The starting design was a 126-residue nanobody modelled against an AlpA family phage regulatory protein from Limnohabitans.

Target sequence: MKTNHQSAPALTPPPLTMKLLRLHGVEEKTGLKKSAIYAAMANKDDPFPAPVRIGARAVAWRLADVEAWIAGRTEARPQGGGK

Starting nanobody: QVQLVESGGGSVQAGGSLRLSCAASGNIFDVWNMGWFRQAPGKEREGVAALSIGLDFPYYADSVKGRFTVSLDNAKNTVYLQMNSLKPEDTALYYCAAGLSGSLVGILEPSKYDYWGQGTQVTVSA

Backbone model:
């Protein structure tokens, strides 16, 4: 359950884009394993967010980007459209 | 600026192997992706394999999966393409390319790459 800080009415106190997740944090947040995350990053229709470089061989993802991707997931539907 | 020099091309019989090398120099810390592309006469350049440097993760065209392997030697700033079980259809001019975008969308598309080598010829005879 999300906490109710009363700061939500300011619409976005310091953006969570300032927080970075390493791969394990992304796996925990999305429920996806490493290979699925990397495959999703190449998906042309709805790509998983690109990371930022935080060292010579180290990358991380902005939390806000990951959360926006999660929020954009389309819920499953039983009907296949007007076929 | 990034400079790319390919080597390792040559002629082999079908079923043979070759290893291509791509030595990178210049502003290499700006590079996110390294790709291998090929172009046969009369055909468009097509993506063969690519490596996301930051993820250390390869991507392959369906036509080469299981036969080709891309890898990186960080100490030499060199990307390799190991090509096994070569077929006459693999005959082409092979190019190394470097991409500056951190996006992986279209990682096998030539339009996503900013710097290109001059190419090395691979010829596979039946």
């Amino acid at each position: 359950m999300k906490t109710n800080h009363q700061s939500a009415p300011a619409l976005t106190p310091p953006p969570l884009t300032m927080k970075l997740l390493r791969l394990h944090g992304v796996e925990e947040k999305t429920g996806l394993k490493k290979s699925a995350i990397y495959a999703a990053m190449a998906n042309k229709d709805d790509p998983f967010p690109a990371p930022v470089r935080i060292g010579a061989r180290a990358v991380a993802w902005r939390l806000a980007d990951v959360e926006a991707w999660i929020a954009g997931r389309t819920e499953a539907r039983p009907q296949g459209g007007g076929k | 600026q990034v400079q790319l020099v390919e080597s390792g091309g040559g002629s082999v019989q079908a079923g043979g192997s070759l290893r291509l090398s791509c030595a990178a120099s210049g502003n290499i810390f700006d590079v996110w992706n390294m790709g291998w592309f090929r172009q046969a006469p009369g055909k468009e350049r097509e993506g063969v394999a690519a490596l996301s440097i930051g993820l250390d993760f390869p991507y392959y065209a369906d036509s080469v999966k299981g036969r080709f392997t891309v890898s990186l030697d960080n100490a030499k700033n060199t990307v390799y393409l190991q090509m096994n079980s070569l077929k006459p259809e693999d005959t082409a001019l092979y190019y190394c390319a470097a991409g500056l975008s951190g996006s992986l969308v279209g990682i096998l598309e030539p339009s996503k790459y900013d710097y290109w080598g001059q190419g090395t010829q691979v010829t596979v005879s039946a």

With each chain numbered sequentially, CDR1 residue W32 lay against target P51, V52 and R53. In CDR2, L55, F57 and Y59 gathered around target Y38, while D56 and framework residue N74 met target R57. CDR3 reached target M41, A42, K44 and P47. All structures and binding outcomes here were computed, and none was measured.

The first mutant, S52A, removed a hydroxyl from a CDR2 serine with no lasting target contact. When it was introduced, predicted binding was essentially unchanged, and it was not kept. The alanine also stayed clear of the target, although binder F29 now met target A56.

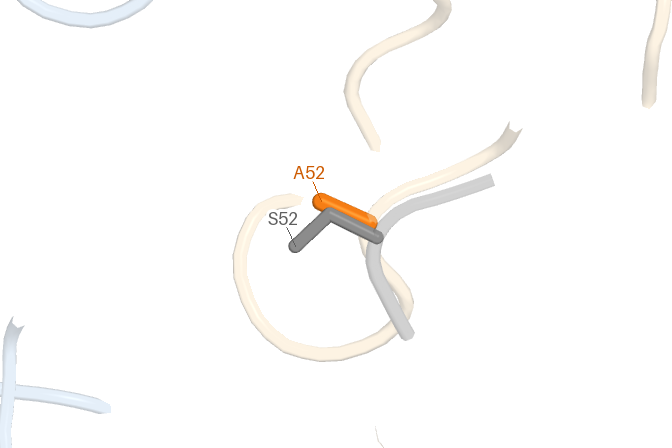
S52A, with no target residue near enough to draw; close-ups show the old side chain in gray, the new in orange and target residues in blue. Each close-up shows one of several predicted models, with close polar atoms joined by dashes; only those that persist from model to model count as bonds in the text.

The next mutant combined W32F, I53L and D56G. W32 had rested on target P51, V52 and R53, I53 had grazed target R53 and R57, and D56 had formed a salt bridge with that R57. With these mutations, the binder was expected to bind worse. It could not be placed reliably on the target, and the loss could not be assigned to any one mutation.

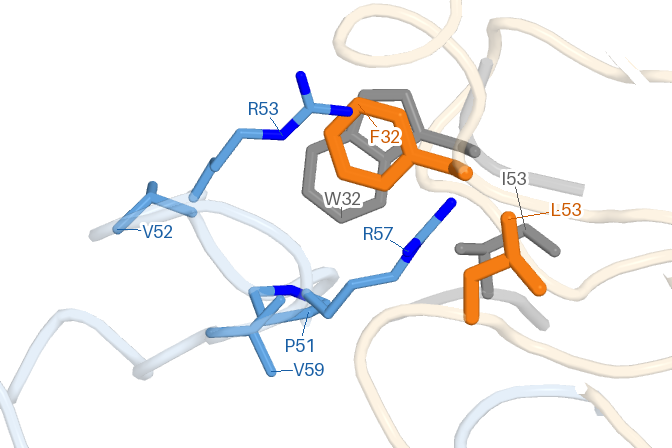
W32F and I53L with target P51, V52, R53, R57 and V59.

D56N alone neutralized the aspartate paired with target R57. This mutant was predicted to bind about as well as the starting design and was set aside. The asparagine made no stable target contact, so the salt bridge seemed dispensable.

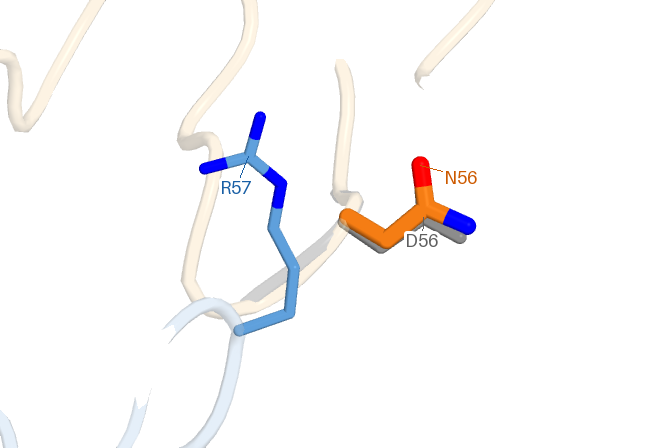
D56N with target R57.

W32I replaced the tryptophan lying across target P51, V52 and R53. With isoleucine there, the binder was modelled as binding more loosely. No dependable pose emerged, perhaps because a short, branched side chain could not cover the same surface as the broad indole ring.

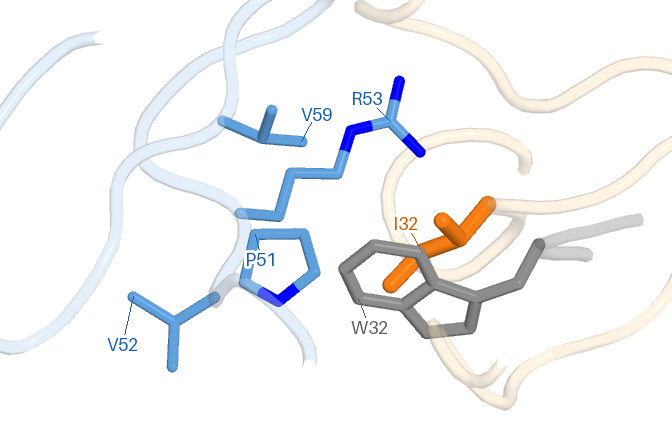
W32I with target P51, V52, R53 and V59.

G102A added a methyl group in CDR3, where the glycine had only brushed target A50 and P51. In predicted binding, the mutant was superior to the starting design, and it became the best design so far. The alanine touched the same residues just as lightly, so contacts did not explain the gain. It may have steadied the loop.

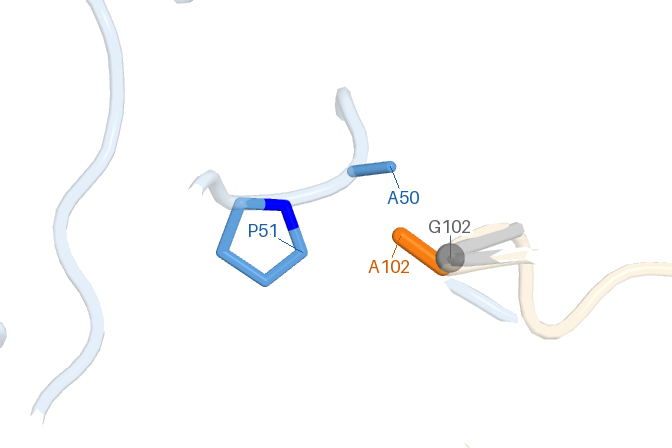
G102A with target A50 and P51.

F29H, I53V and L104A came together. In the best design so far, F29 had skimmed target R53, I53 had skimmed target R57, and L104 had sat against target M41 and A42. The set was predicted to favor complex formation, and all three were carried forward. H29 made a backbone hydrogen bond to target R53, V53 had no persistent contact, and A104 kept the leucine's partners. Binder F57 also gained target S35, and binder Y59 gained target A42. Smaller side chains may have let the loops settle closer, but no mutation could be credited individually.

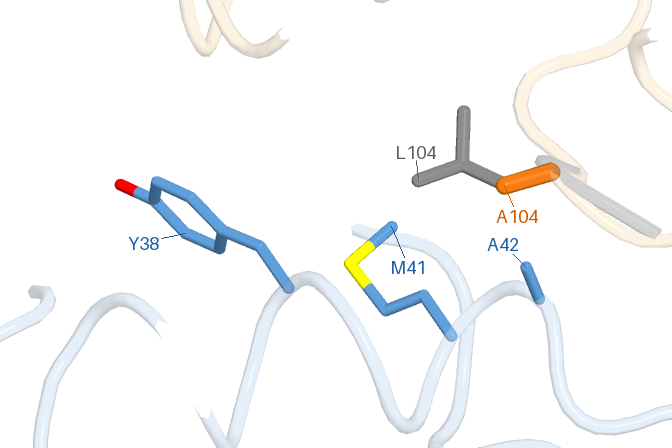
L104A with target Y38, M41 and A42.

Another mutant carried W32V, A102D and V105E. W32 had covered target P51, V52, R53 and V59, A102 had lightly touched target M41, A50 and P51, and V105 had leaned on target K44 and P47. When these were introduced, predicted binding was greatly weakened. The mutant had no convincing placement. Losing the indole and putting charges beside largely nonpolar surface were both plausible causes, and this mutant did not separate them.

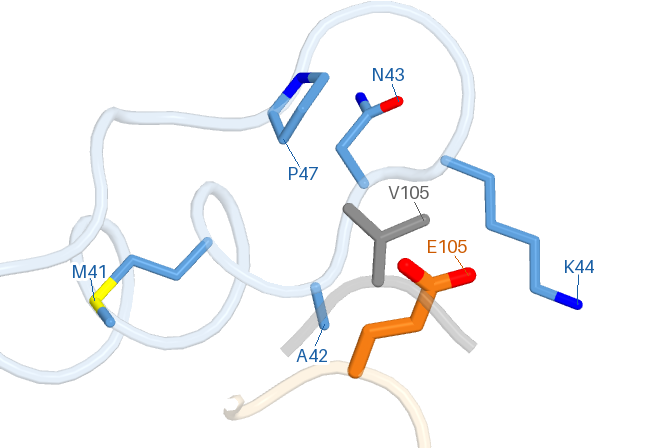
V105E with target M41, A42, N43, K44 and P47.

L55M changed the CDR2 leucine nestled against target Y38, M41 and W61. With this mutation, the binder was expected to bind worse. Methionine kept those neighbors and also reached target P51, so wider contact was not enough. The branched, less flexible leucine probably fitted this hydrophobic patch better.

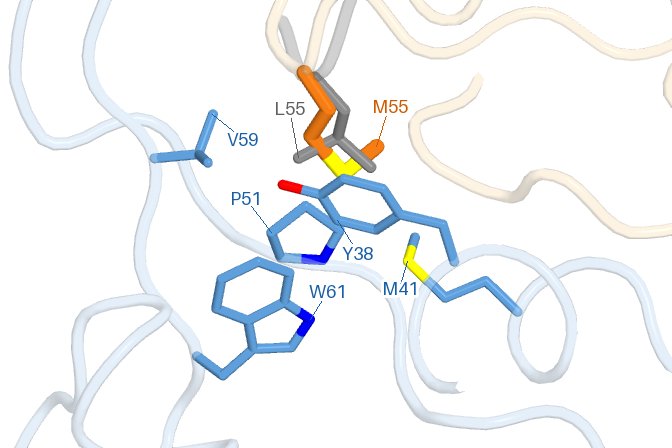
L55M with target Y38, M41, P51, V59 and W61.

D30Y put an aromatic ring in place of a CDR1 aspartate at the fringe of target R53. This mutant was predicted to bind far worse. Its position on the target was uncertain, and the slight original contact offered little explanation. The aspartate may have supported the loop's shape or complemented the nearby arginine's charge.

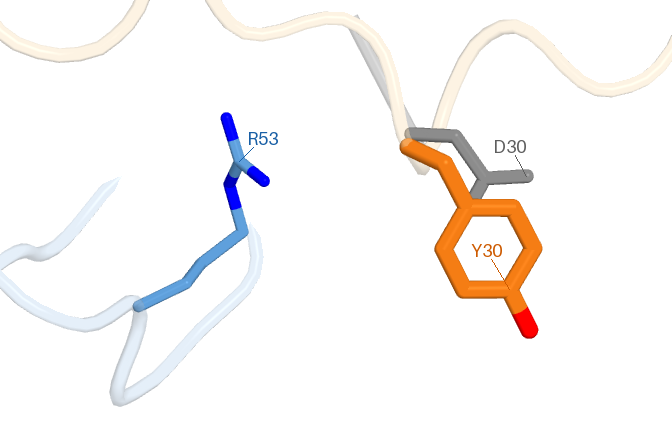
D30Y with target R53.

G54L gave a side chain to a CDR2 glycine that had just reached target V59. With leucine there, the binder was modelled as binding more tightly, and this became the best design so far. L54 lay against target R53 and V59, probably filling spare room beside the valine and the arginine's nonpolar stem. The gain came even though binder V31 lost its backbone hydrogen bond to target R53 and binder L55 lost touch with target W61.

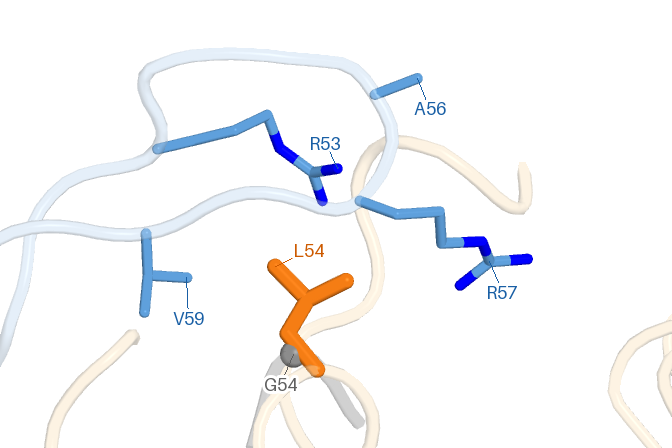
G54L with target R53, A56, R57 and V59.

W32F was then made alone, shrinking the ring that spanned target P51, V52, R53 and V59. In predicted binding, it was far inferior to the best design so far. Phenylalanine retained only a glancing contact with target R53. Binder N74 lost its hydrogen bond to target R57, and a salt bridge from binder E109 to target K44 did not compensate. Together with W32I, this suggested that the site needed tryptophan's size and shape, beyond a merely hydrophobic or aromatic group.

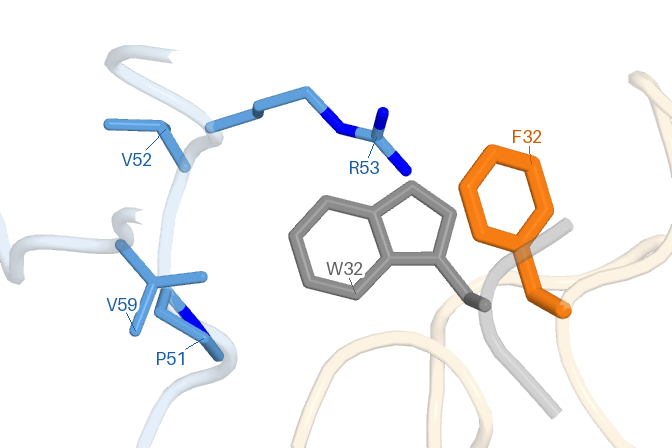
W32F with target P51, V52, R53 and V59.

F57Y added a hydroxyl to the CDR2 ring resting on target S35 and Y38. It was predicted to leave complex formation about the same and was not kept. Tyrosine held the same contacts, suggesting that the ring did the work.

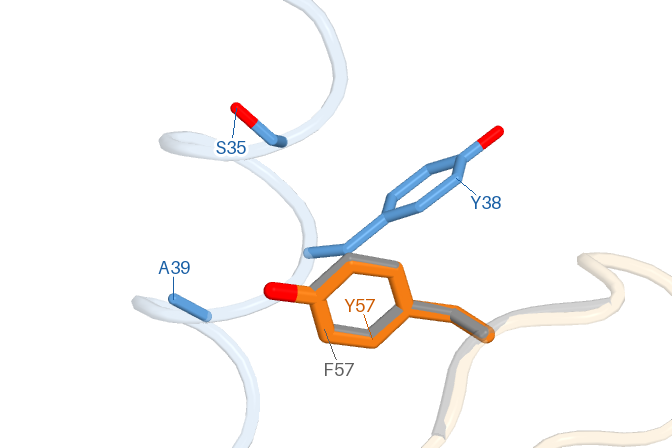
F57Y with target S35, Y38 and A39.

F57P replaced that same phenylalanine beside target S35 and Y38. When it was introduced, predicted binding fell sharply. No trustworthy pose was found. Proline lacks the aromatic face that phenylalanine and tyrosine share, and its constrained backbone may also have distorted CDR2.

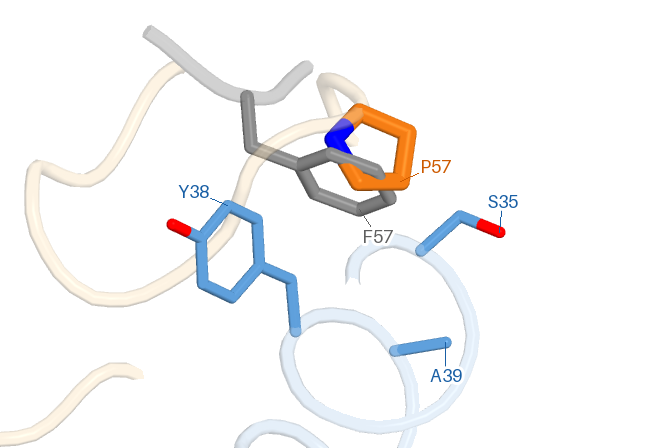
F57P laid onto the earlier design's pose, with target S35, Y38 and A39.

S103A removed the hydroxyl from a CDR3 serine in faint contact with target A50. With this mutation, the binder was expected to bind worse. Alanine made the same faint contact, leaving the loss unexplained, though the hydroxyl may have helped organize the loop.

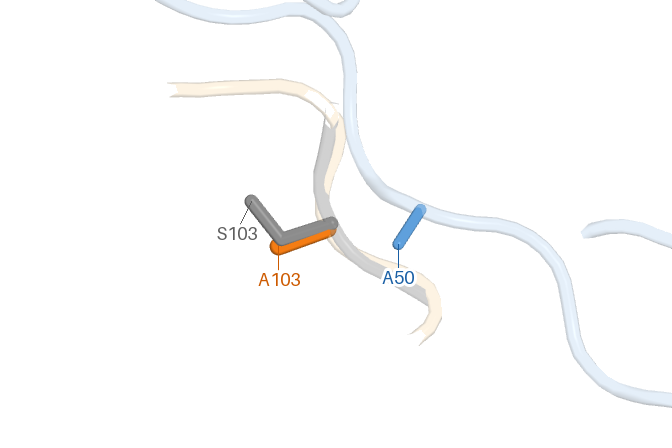
S103A with target A50.

The next mutant combined H29F, L54G and F57Y. H29 had made a backbone hydrogen bond to target R53, L54 had pressed on target R53 and V59, and F57 had met target S35 and Y38. This mutant was predicted to bind worse. F29 kept the hydrogen bond, G54 merely grazed target V59, and Y57 held only target Y38. Binder V31 regained its bond to target R53, and binder L55 again reached target W61. Given the earlier single mutants, losing L54 was the likeliest cause, although H29F was never tested alone.

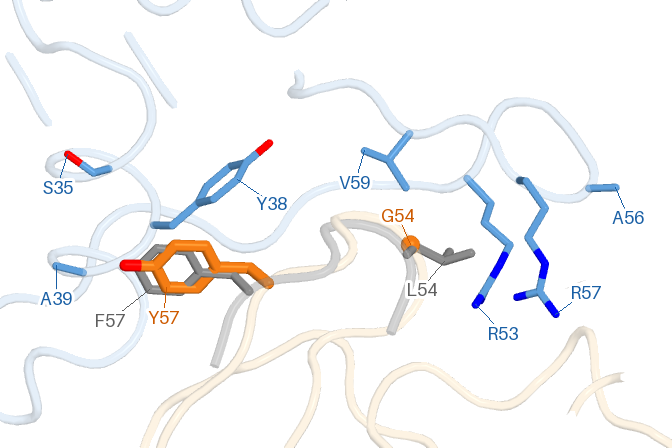
L54G and F57Y with target S35, Y38, A39, R53, A56, R57 and V59.

Y59F altered a CDR2 tyrosine that hydrogen-bonded to the backbone of target Y38 and lay against target A42. With phenylalanine there, the binder was modelled as binding much as before, and the mutation was not retained. The ring stayed on target A42 without the hydrogen bond, while binder E109 formed a salt bridge with target K44. The hydroxyl was either unimportant or compensated for.

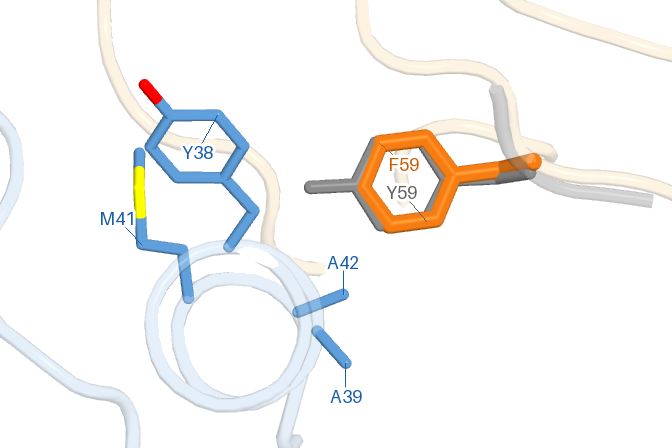
Y59F with target Y38, A39, M41 and A42.

L55T put a smaller, more polar residue in place of the leucine against target Y38 and M41. In predicted binding, it was far inferior to the best design so far. Threonine touched target Y38 but no longer reached M41. With methionine also falling short, the patch seemed to favor leucine's particular combination of reach and shape.

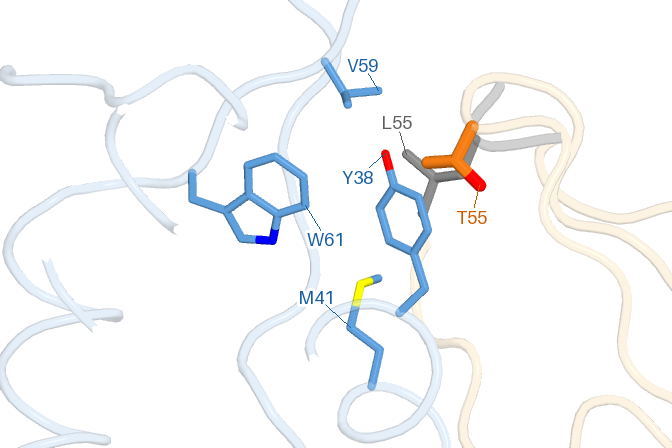
L55T with target Y38, M41, V59 and W61.

The best design overall carried F29H, I53V, G54L, G102A and L104A. It was predicted to bind far better than the start, with moderate confidence in its modelled interface.

Final nanobody: QVQLVESGGGSVQAGGSLRLSCAASGNIHDVWNMGWFRQAPGKEREGVAALSVLLDFPYYADSVKGRFTVSLDNAKNTVYLQMNSLKPEDTALYYCAAGLSASAVGILEPSKYDYWGQGTQVTVSA

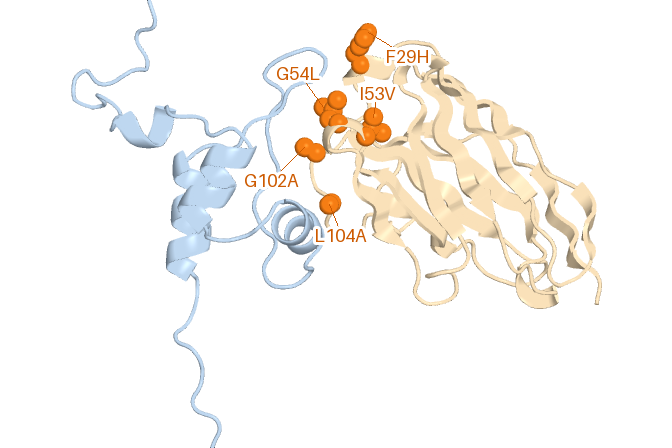
The final complex, with the target in pale blue, the binder in pale orange and side chains that differ from the start as orange spheres.

For this target, the predictions favored closely fitted nonpolar surface. The interface rested on binder W32 over target P51, V52, R53 and V59, L54 against target R53 and V59, and L55 against target Y38 and M41. Binder position 57 suited an aromatic ring beside target S35 and Y38, and position 59 accepted tyrosine or phenylalanine at target A42. In CDR3, alanine was preferred to glycine at 102 and serine to alanine at 103, while A104 and V105 covered target M41, A42 and P47. The D56 salt bridge and Y59 hydrogen bond each appeared expendable where tested.

The predictions argued against shrinking W32, returning position 54 to glycine, replacing L55 with methionine or threonine, and placing tyrosine at 30 or proline at 57. Acidic residues at 102 and 105 were also suspect, though they were tried only alongside the loss of W32.